Nanobody variants against a DUF1330 domain-containing protein

The target was a DUF1330 domain-containing protein from Gammaproteobacteria.

Target sequence: MTAYAIGLLTIHNDNWLEEYSSKILPLIEKHGGNRLVKGTPERLEGASNLPTIAFCIAFPSSAAAHNWYNDPENKPLITLRNSGSTLDMLLVENPA

Starting nanobody, numbered sequentially along the chain: EVQLVESGGRLVRTGGSLRLSCAASGFTLSRYSMGWFRQAPGKEREVVAAISLFGSTTWHADFVKGRFTISRDNAKNTVYLQMNSLKPEDTAVYYCAADLLGMSRKEEEYDYWGQGTQVTVSS

The two are predicted to dock like this:
Amino acid sequence: MTAYAIGLLTIHNDNWLEEYSSKILPLIEKHGGNRLVKGTPERLEGASNLPTIAFCIAFPSSAAAHNWYNDPENKPLITLRNSGSTLDMLLVENPA
Amino acid sequence: EVQLVESGGRLVRTGGSLRLSCAASGFTLSRYSMGWFRQAPGKEREVVAAISLFGSTTWHADFVKGRFTISRDNAKNTVYLQMNSLKPEDTAVYYCAADLLGMSRKEEEYDYWGQGTQVTVSS
Repeated sequence: MTAYAIGLLTIHNDNWLEEYSSKILPLIEKHGGNRLVKGTPERLEGASNLPTIAFCIAFPSSAAAHNWYNDPENKPLITLRNSGSTLDMLLVENPA
Repeated sequence: EVQLVESGGRLVRTGGSLRLSCAASGFTLSRYSMGWFRQAPGKEREVVAAISLFGSTTWHADFVKGRFTISRDNAKNTVYLQMNSLKPEDTAVYYCAADLLGMSRKEEEYDYWGQGTQVTVSS
């Protein structure tokens, strides 16, 4: 079943962006991931702080998404991204 | 409405210099990493340079070997490409593009594109 990684990213600085951008997309693709959307969120309802960016990555399965997130190559990229941003990210599987 | 408009492309001689500008309207450029791309006749569009949303990091393709420099002025909502030591091989339509998420080197990751400006380098 297709799984969706839904992320809310708040950017604090951009010192990490060049290195992260050059490496993260191939890693997502390695695990069959496909970014469906990214955008500047617009508030429709609620009072929480808005992130800088909202995005959604589709994976062919929950297992593929977990393999991506736990890939040893992703660990240093997560540390790099977190050095200049805050990410809240959830995984949702479409029931069938 | 979001628009990116390139300007400054013209005919120059080999060895000359040129500065391209890309002005944004309808959105705040400091929310986007920016890239310059080019497309020569009969070739695929290729990334030339990219700059992070606050300008802290830049990247340049090897084929411009320190000849081109990307920069930005967020107060003027504008990004630039300084092009020095121009060669006939640099003849192309140059495009600026905006990438919300990051400094992608892949054109399909860019959200907004300008119409392009022609640069022609004569022998």

Every structure and every effect on binding described here was computed, and none was measured.

1. The first design carried M103→N in the nanobody's CDR3, where the methionine rested against target L17 and E18 and made a backbone hydrogen bond to target S21. Predicted affinity was far lower than for the starting sequence, which remained the incumbent, the best design so far. The variant could not be placed reliably on the target. A short, polar amide was probably a poor substitute for a flexible hydrophobic chain against this helix.

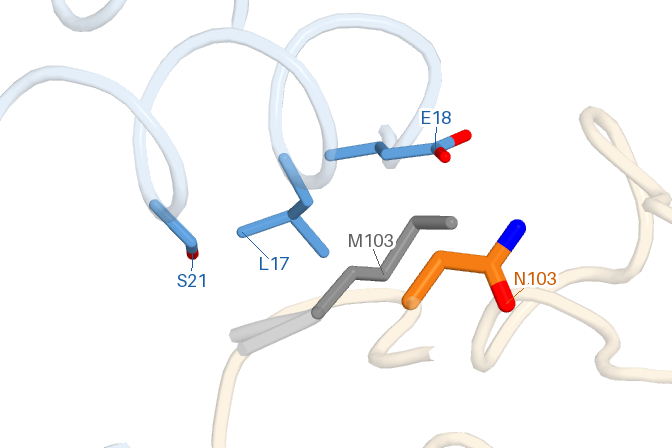
M103→N beside target L17, E18 and S21, with the old side chain in gray, the new one in orange and target residues in blue. In every panel, a dashed line is a polar contact in that particular model; the discussion ignores those that don't recur across predictions.

2. In CDR2, S56→N replaced a serine that touched and hydrogen-bonded to the target loop residues D14 and N15. The design was about level by the score, so the incumbent stayed. Asparagine lost the N15 contacts but kept those with D14, suggesting that D14 was the more important partner.

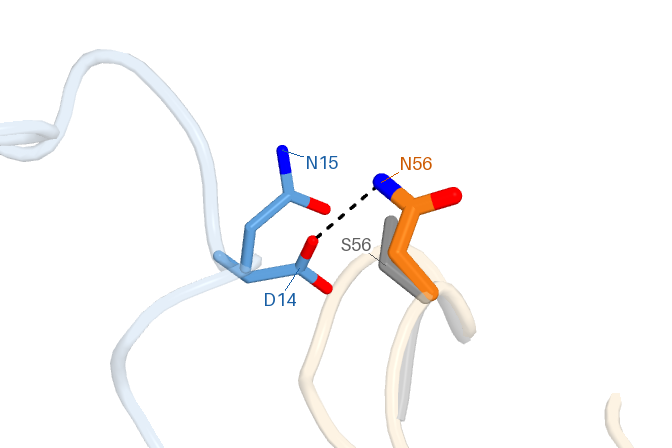
S56→N with target D14 and N15.

3. F54→K and W59→H changed two CDR2 aromatics together. The phenylalanine had lain against target N13 and D14, with a backbone hydrogen bond to D14, and the tryptophan against target E18. This design was predicted to bind far more weakly than the incumbent. No dependable binding mode emerged. Loss of broad aromatic surface was a plausible cause, though neither mutation could be blamed individually.

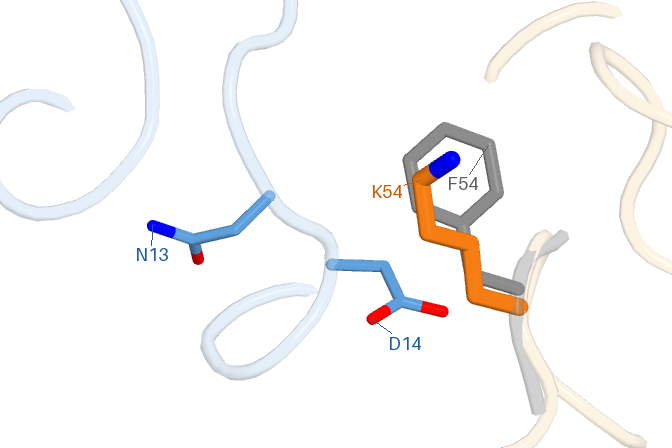
F54→K overlaid on the incumbent's pose, near target N13 and D14.

4. R105→Y exchanged a CDR3 arginine that formed a salt bridge with E18 on a target helix. The result was inferior by the score. Tyrosine hydrogen-bonded to E18 and touched target S22, while binder E109 gained a salt bridge to target K38 and lost contact with target L25. The new interactions apparently did not make up for the original charge pair.

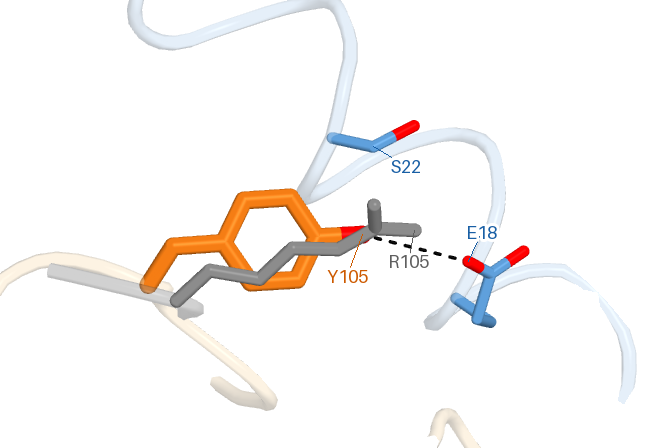
R105→Y with target E18 and S22.

5. F54→W enlarged the CDR2 ring that lay against target N13 and D14. Predicted affinity was higher, and this design became the incumbent. Tryptophan kept those contacts and the backbone hydrogen bond to D14, and also reached target I11 and H12. The larger indole probably helped by covering more of the loop without disturbing the existing bond.

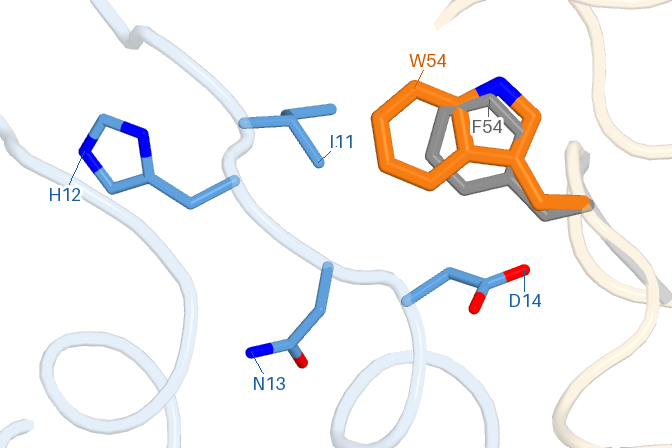
F54→W along target I11, H12, N13 and D14.

6. With binder W54 carried forward, L101→G and R105→T were made in CDR3. The leucine had packed against target R35, K38 and I53, and the arginine had paired with target E18. The design was predicted to bind more weakly. Glycine only grazed target L17 and I53, and threonine held no stable contact. Binder L100 gained a backbone hydrogen bond to target K38, while binder L53 lost touch with target D14. Lost packing, the lost salt bridge or both could have been responsible.

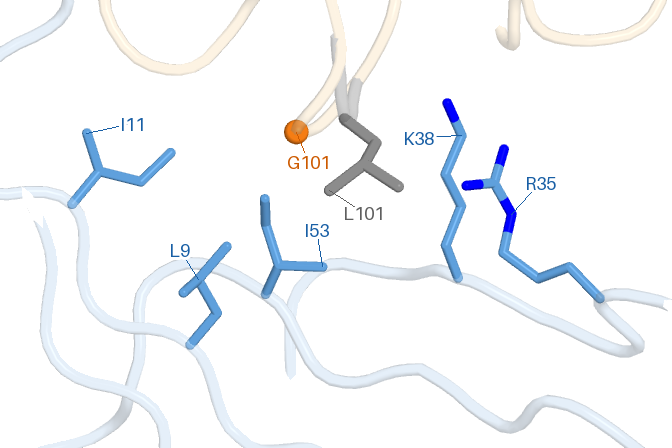
L101→G among target L9, I11, R35, K38 and I53.

7. G102→E added an acidic side chain at a CDR3 position that had only brushed target L17 and S21. Predicted affinity was essentially unchanged, and the mutation was not kept. Glutamate formed salt bridges with target R35 and K38, and binder L100 and L101 gained contacts with target K38 and I11, respectively. However, L101 stopped packing against R35 and K38, and binder E109 lost its backbone hydrogen bond to K38. The gains and losses may have cancelled.

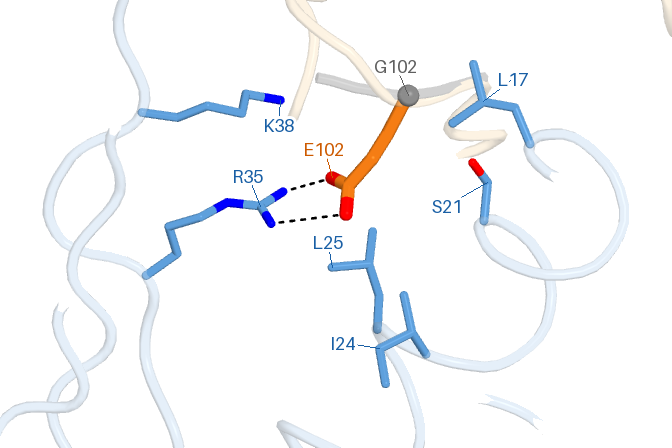
G102→E with target L17, S21, R35 and K38.

8. T57→I in CDR2 came with E109→S in CDR3. The threonine had touched target N15 and E18. The glutamate had rested on target L25, with a salt bridge to target R35 and a backbone hydrogen bond to target K38. By the score, the pair was far inferior. Isoleucine kept only the N15 contact and serine only the backbone bond, while binder S52 and S56 also lost packing. The missing salt bridge and a loosened CDR2 were both plausible causes.

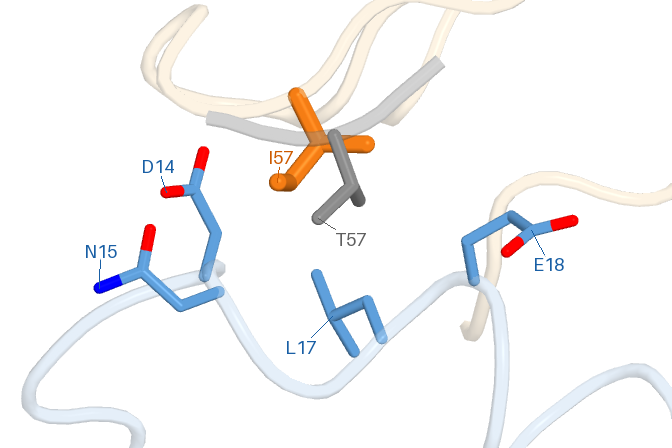
T57→I near target D14, N15, L17 and E18.

9. S52→D altered a CDR2 serine that hydrogen-bonded to target D14 and sat against both D14 and target L17. Predicted affinity was far lower, and the complex could not be modelled with confidence. The likely problem was that a hydroxyl donor had become a carboxylate, placing like charges side by side.

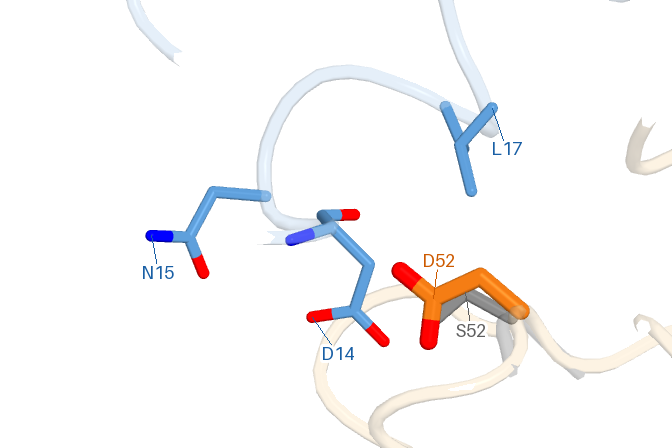
S52→D overlaid on the incumbent's pose, with target D14, N15 and L17.

10. R105→N put a neutral amide in place of the CDR3 arginine paired with target E18. The variant was predicted to bind more weakly. Asparagine made no lasting contact with the target. Together with the tyrosine result, this suggested that the position benefited from both length and positive charge.

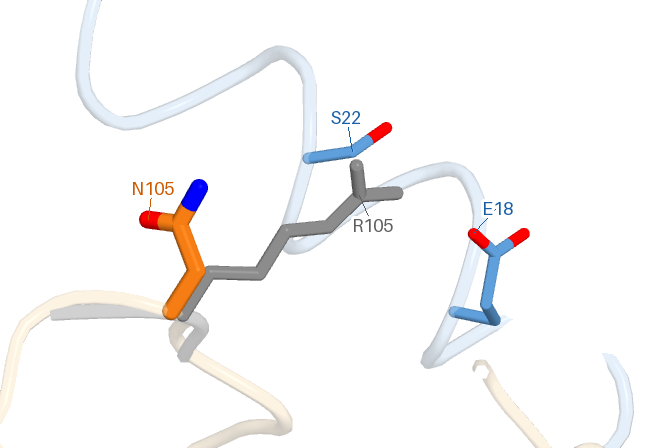
R105→N with target E18 and S22.

11. K106→I replaced the neighbouring CDR3 lysine, which formed a salt bridge with E29 in a helical part of the target. The design roughly tied with the incumbent by the score and was not adopted. Isoleucine merely skimmed target L25, and binder R31 gained a hydrogen bond to target T40. Either the E29 bridge contributed little or the new bond offset its loss.

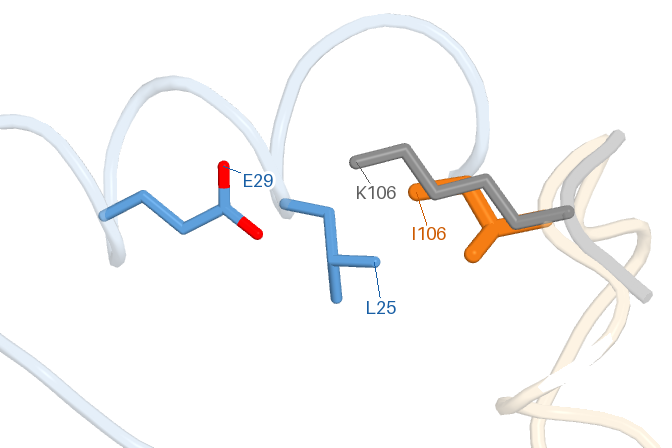
K106→I near target L25 and E29.

12. S56→I in CDR2 was combined with L100→D in CDR3. The serine had hydrogen-bonded to target D14 and N15, and the leucine had lain on the target strand residues G39 and I53. Predicted affinity was much lower, with no trustworthy arrangement of the two proteins. Isoleucine has no side-chain hydrogen-bond donor, and aspartate is costly to bury against a nonpolar surface, so either might have done the damage.

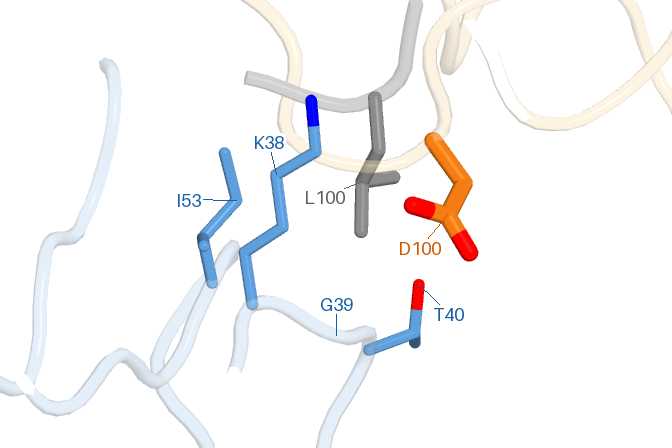
L100→D overlaid on the incumbent's pose, beside target K38, G39, T40 and I53.

13. S52→P and G102→N changed the CDR2 serine bonded to target D14 and the CDR3 glycine lightly touching target L17 and S21. This design was far inferior by the score. Its position on the target was uncertain, so contacts offered no explanation. Proline removes the hydroxyl and restricts the backbone, which may have disrupted CDR2, but an effect of the asparagine could not be excluded.

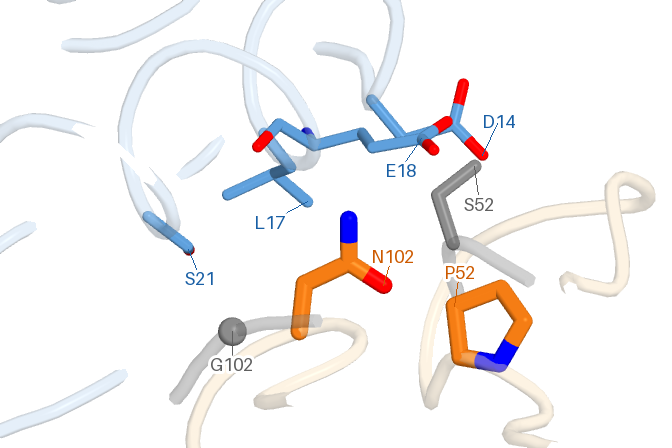
G102→N and S52→P with target D14, L17, E18 and S21.

14. L101→A and G102→W redistributed bulk within CDR3. The leucine had contacted target R35, K38 and I53, whereas the glycine had scarcely reached target L17 and S21. The design was predicted to bind more tightly and became the incumbent. Alanine retained only I53, while tryptophan packed against target L9, W16, Y20, I53 and F55. Binder R31 gained contacts with target T40 and binder L100 with target K38, although binder M103 lost target L17. The indole seemed to fill a hydrophobic pocket between helix and strands, perhaps with alanine making room, but neither mutation was tested alone.

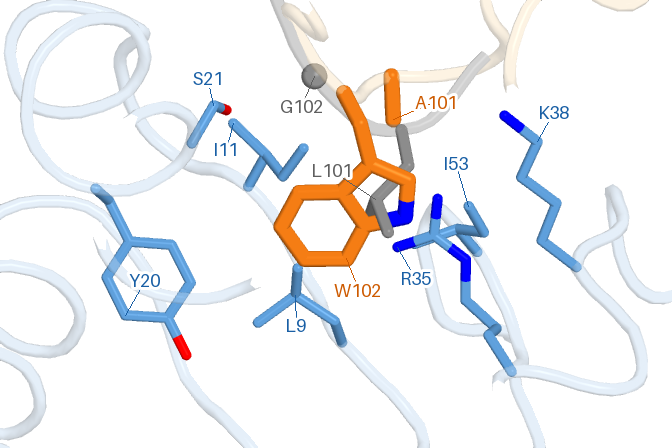
G102→W and L101→A among target L9, Y20, S21, R35, K38 and I53.

15. On the incumbent now carrying W54, A101 and W102, S52→N was paired with L100→S. The CDR2 serine had hydrogen-bonded to target D14 and touched target L17, and the CDR3 leucine had covered target K38, G39 and I53. Predicted affinity was far lower. No convincing complex was obtained. Asparagine may have crowded a site suited to serine, or the smaller residue at 100 may have left the strands poorly covered.

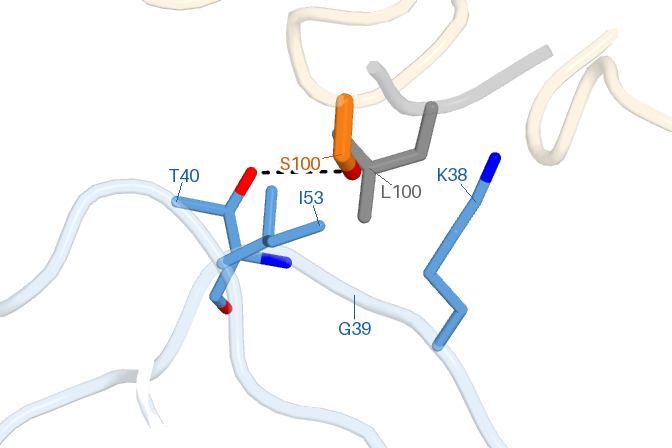
L100→S with target K38, G39, T40 and I53.

16. R31→D reversed a charge in CDR1, where the arginine touched and hydrogen-bonded to target T40 and also bonded to the backbone of target T52, both in loops. The variant was inferior by the score. Aspartate found no steady partner, and binder W102 lost contact with target F55. A short carboxylate presumably could neither span the gap nor donate the hydrogen bonds that arginine had supplied.

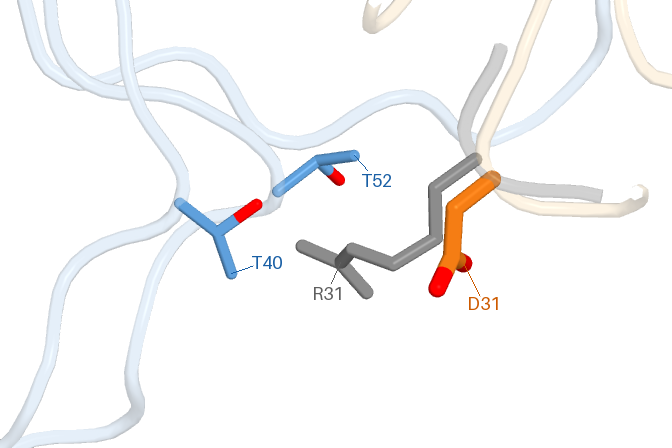
R31→D near target T40 and T52.

17. A101→V added two methyl groups to the CDR3 residue that touched only target I53. This design was superior by the score and took over as the incumbent. Valine kept I53 and added target I11, although binder R31 lost its hydrogen bond to target T40. The compact, branched side chain probably filled nonpolar space left beside binder W102.

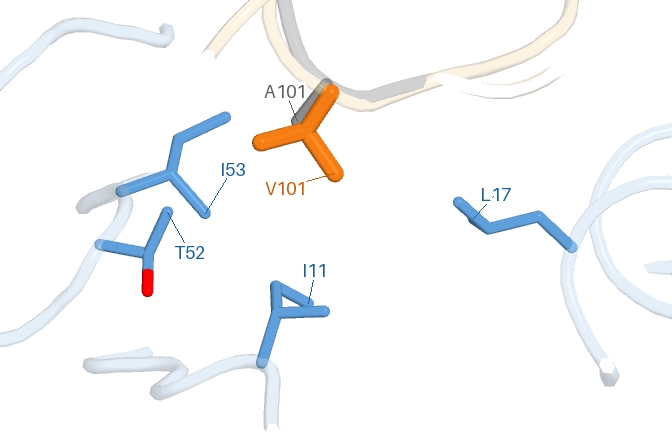
A101→V among target I11, L17, T52 and I53.

18. With binder V101 retained, S56→Y placed an aromatic ring where the CDR2 serine hydrogen-bonded to target D14 and N15. The design was predicted to bind more weakly. Tyrosine still touched both residues and kept the backbone bond to D14, but the side-chain hydrogen bonds were gone. Since asparagine had kept a side-chain bond to D14 and been tolerated, losing that bond was the likely cost.

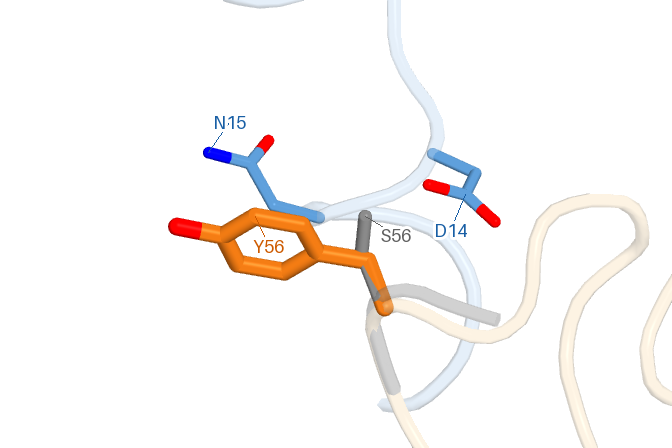
S56→Y with target D14 and N15.

19. W59→R substituted a positive side chain for the CDR2 tryptophan resting on target E18. Predicted affinity was about the same, leaving the incumbent in place. Arginine still packed against E18, formed a salt bridge with it, and hydrogen-bonded to its backbone and to target S22. Binder M103 also regained target L17. The added contacts did not explain the tie, though the cost of stripping water from charged groups may have offset them.

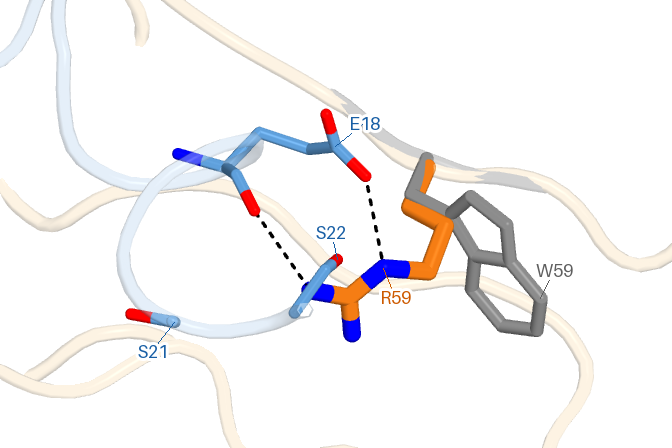
W59→R beside target E18, S21 and S22.

The best overall was design 17, which differed from the start by F54→W, L101→V and G102→W. It was predicted to bind far more tightly than the starting nanobody, and its interface was modelled with confidence.

Final sequence: EVQLVESGGRLVRTGGSLRLSCAASGFTLSRYSMGWFRQAPGKEREVVAAISLWGSTTWHADFVKGRFTISRDNAKNTVYLQMNSLKPEDTAVYYCAADLVWMSRKEEEYDYWGQGTQVTVSS

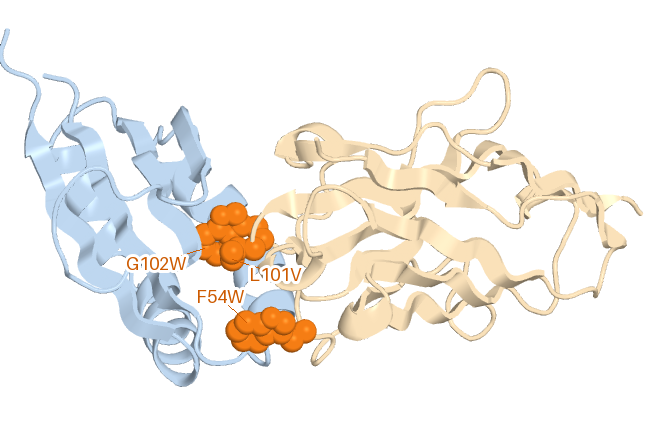
The whole final complex, with the target in pale blue, the nanobody in pale orange and the side chains that differ from the start as orange spheres.

For this target, the predictions favored a hydrophobic CDR3 centre surrounded by well-placed polar contacts. The best arrangement put binder W102 against target L9, W16, L17, Y20, R35, I53 and F55. Beside it, valine was preferred to alanine at binder position 101, binder L100 covered the strands, and binder M103 lay against the helix. Asparagine at 103 was strongly disfavored, as were both double mutants with a polar residue at 100.

In CDR2, the predictions favored a large aromatic at 54, with tryptophan covering the target from I11 to D14, and small hydrogen-bond donors around target D14. That meant serine at binder position 52, where every design with a replacement fared far worse, and serine or asparagine at 56. An acid at 52 and a bulky ring at 56 were changes to avoid.

Around the edge, the predictions favored keeping binder R31 against target T40 and T52, and binder R105 opposite target E18. Binder E109, paired with target R35, also looked worth keeping, although it was changed only alongside another residue. Binder D99 and D111 paired with target K38 but were never varied. Binder positions 59 and 106 were more permissive: adding a salt bridge at the first or removing one at the second made little predicted difference, whereas every improved design extended packing against the target.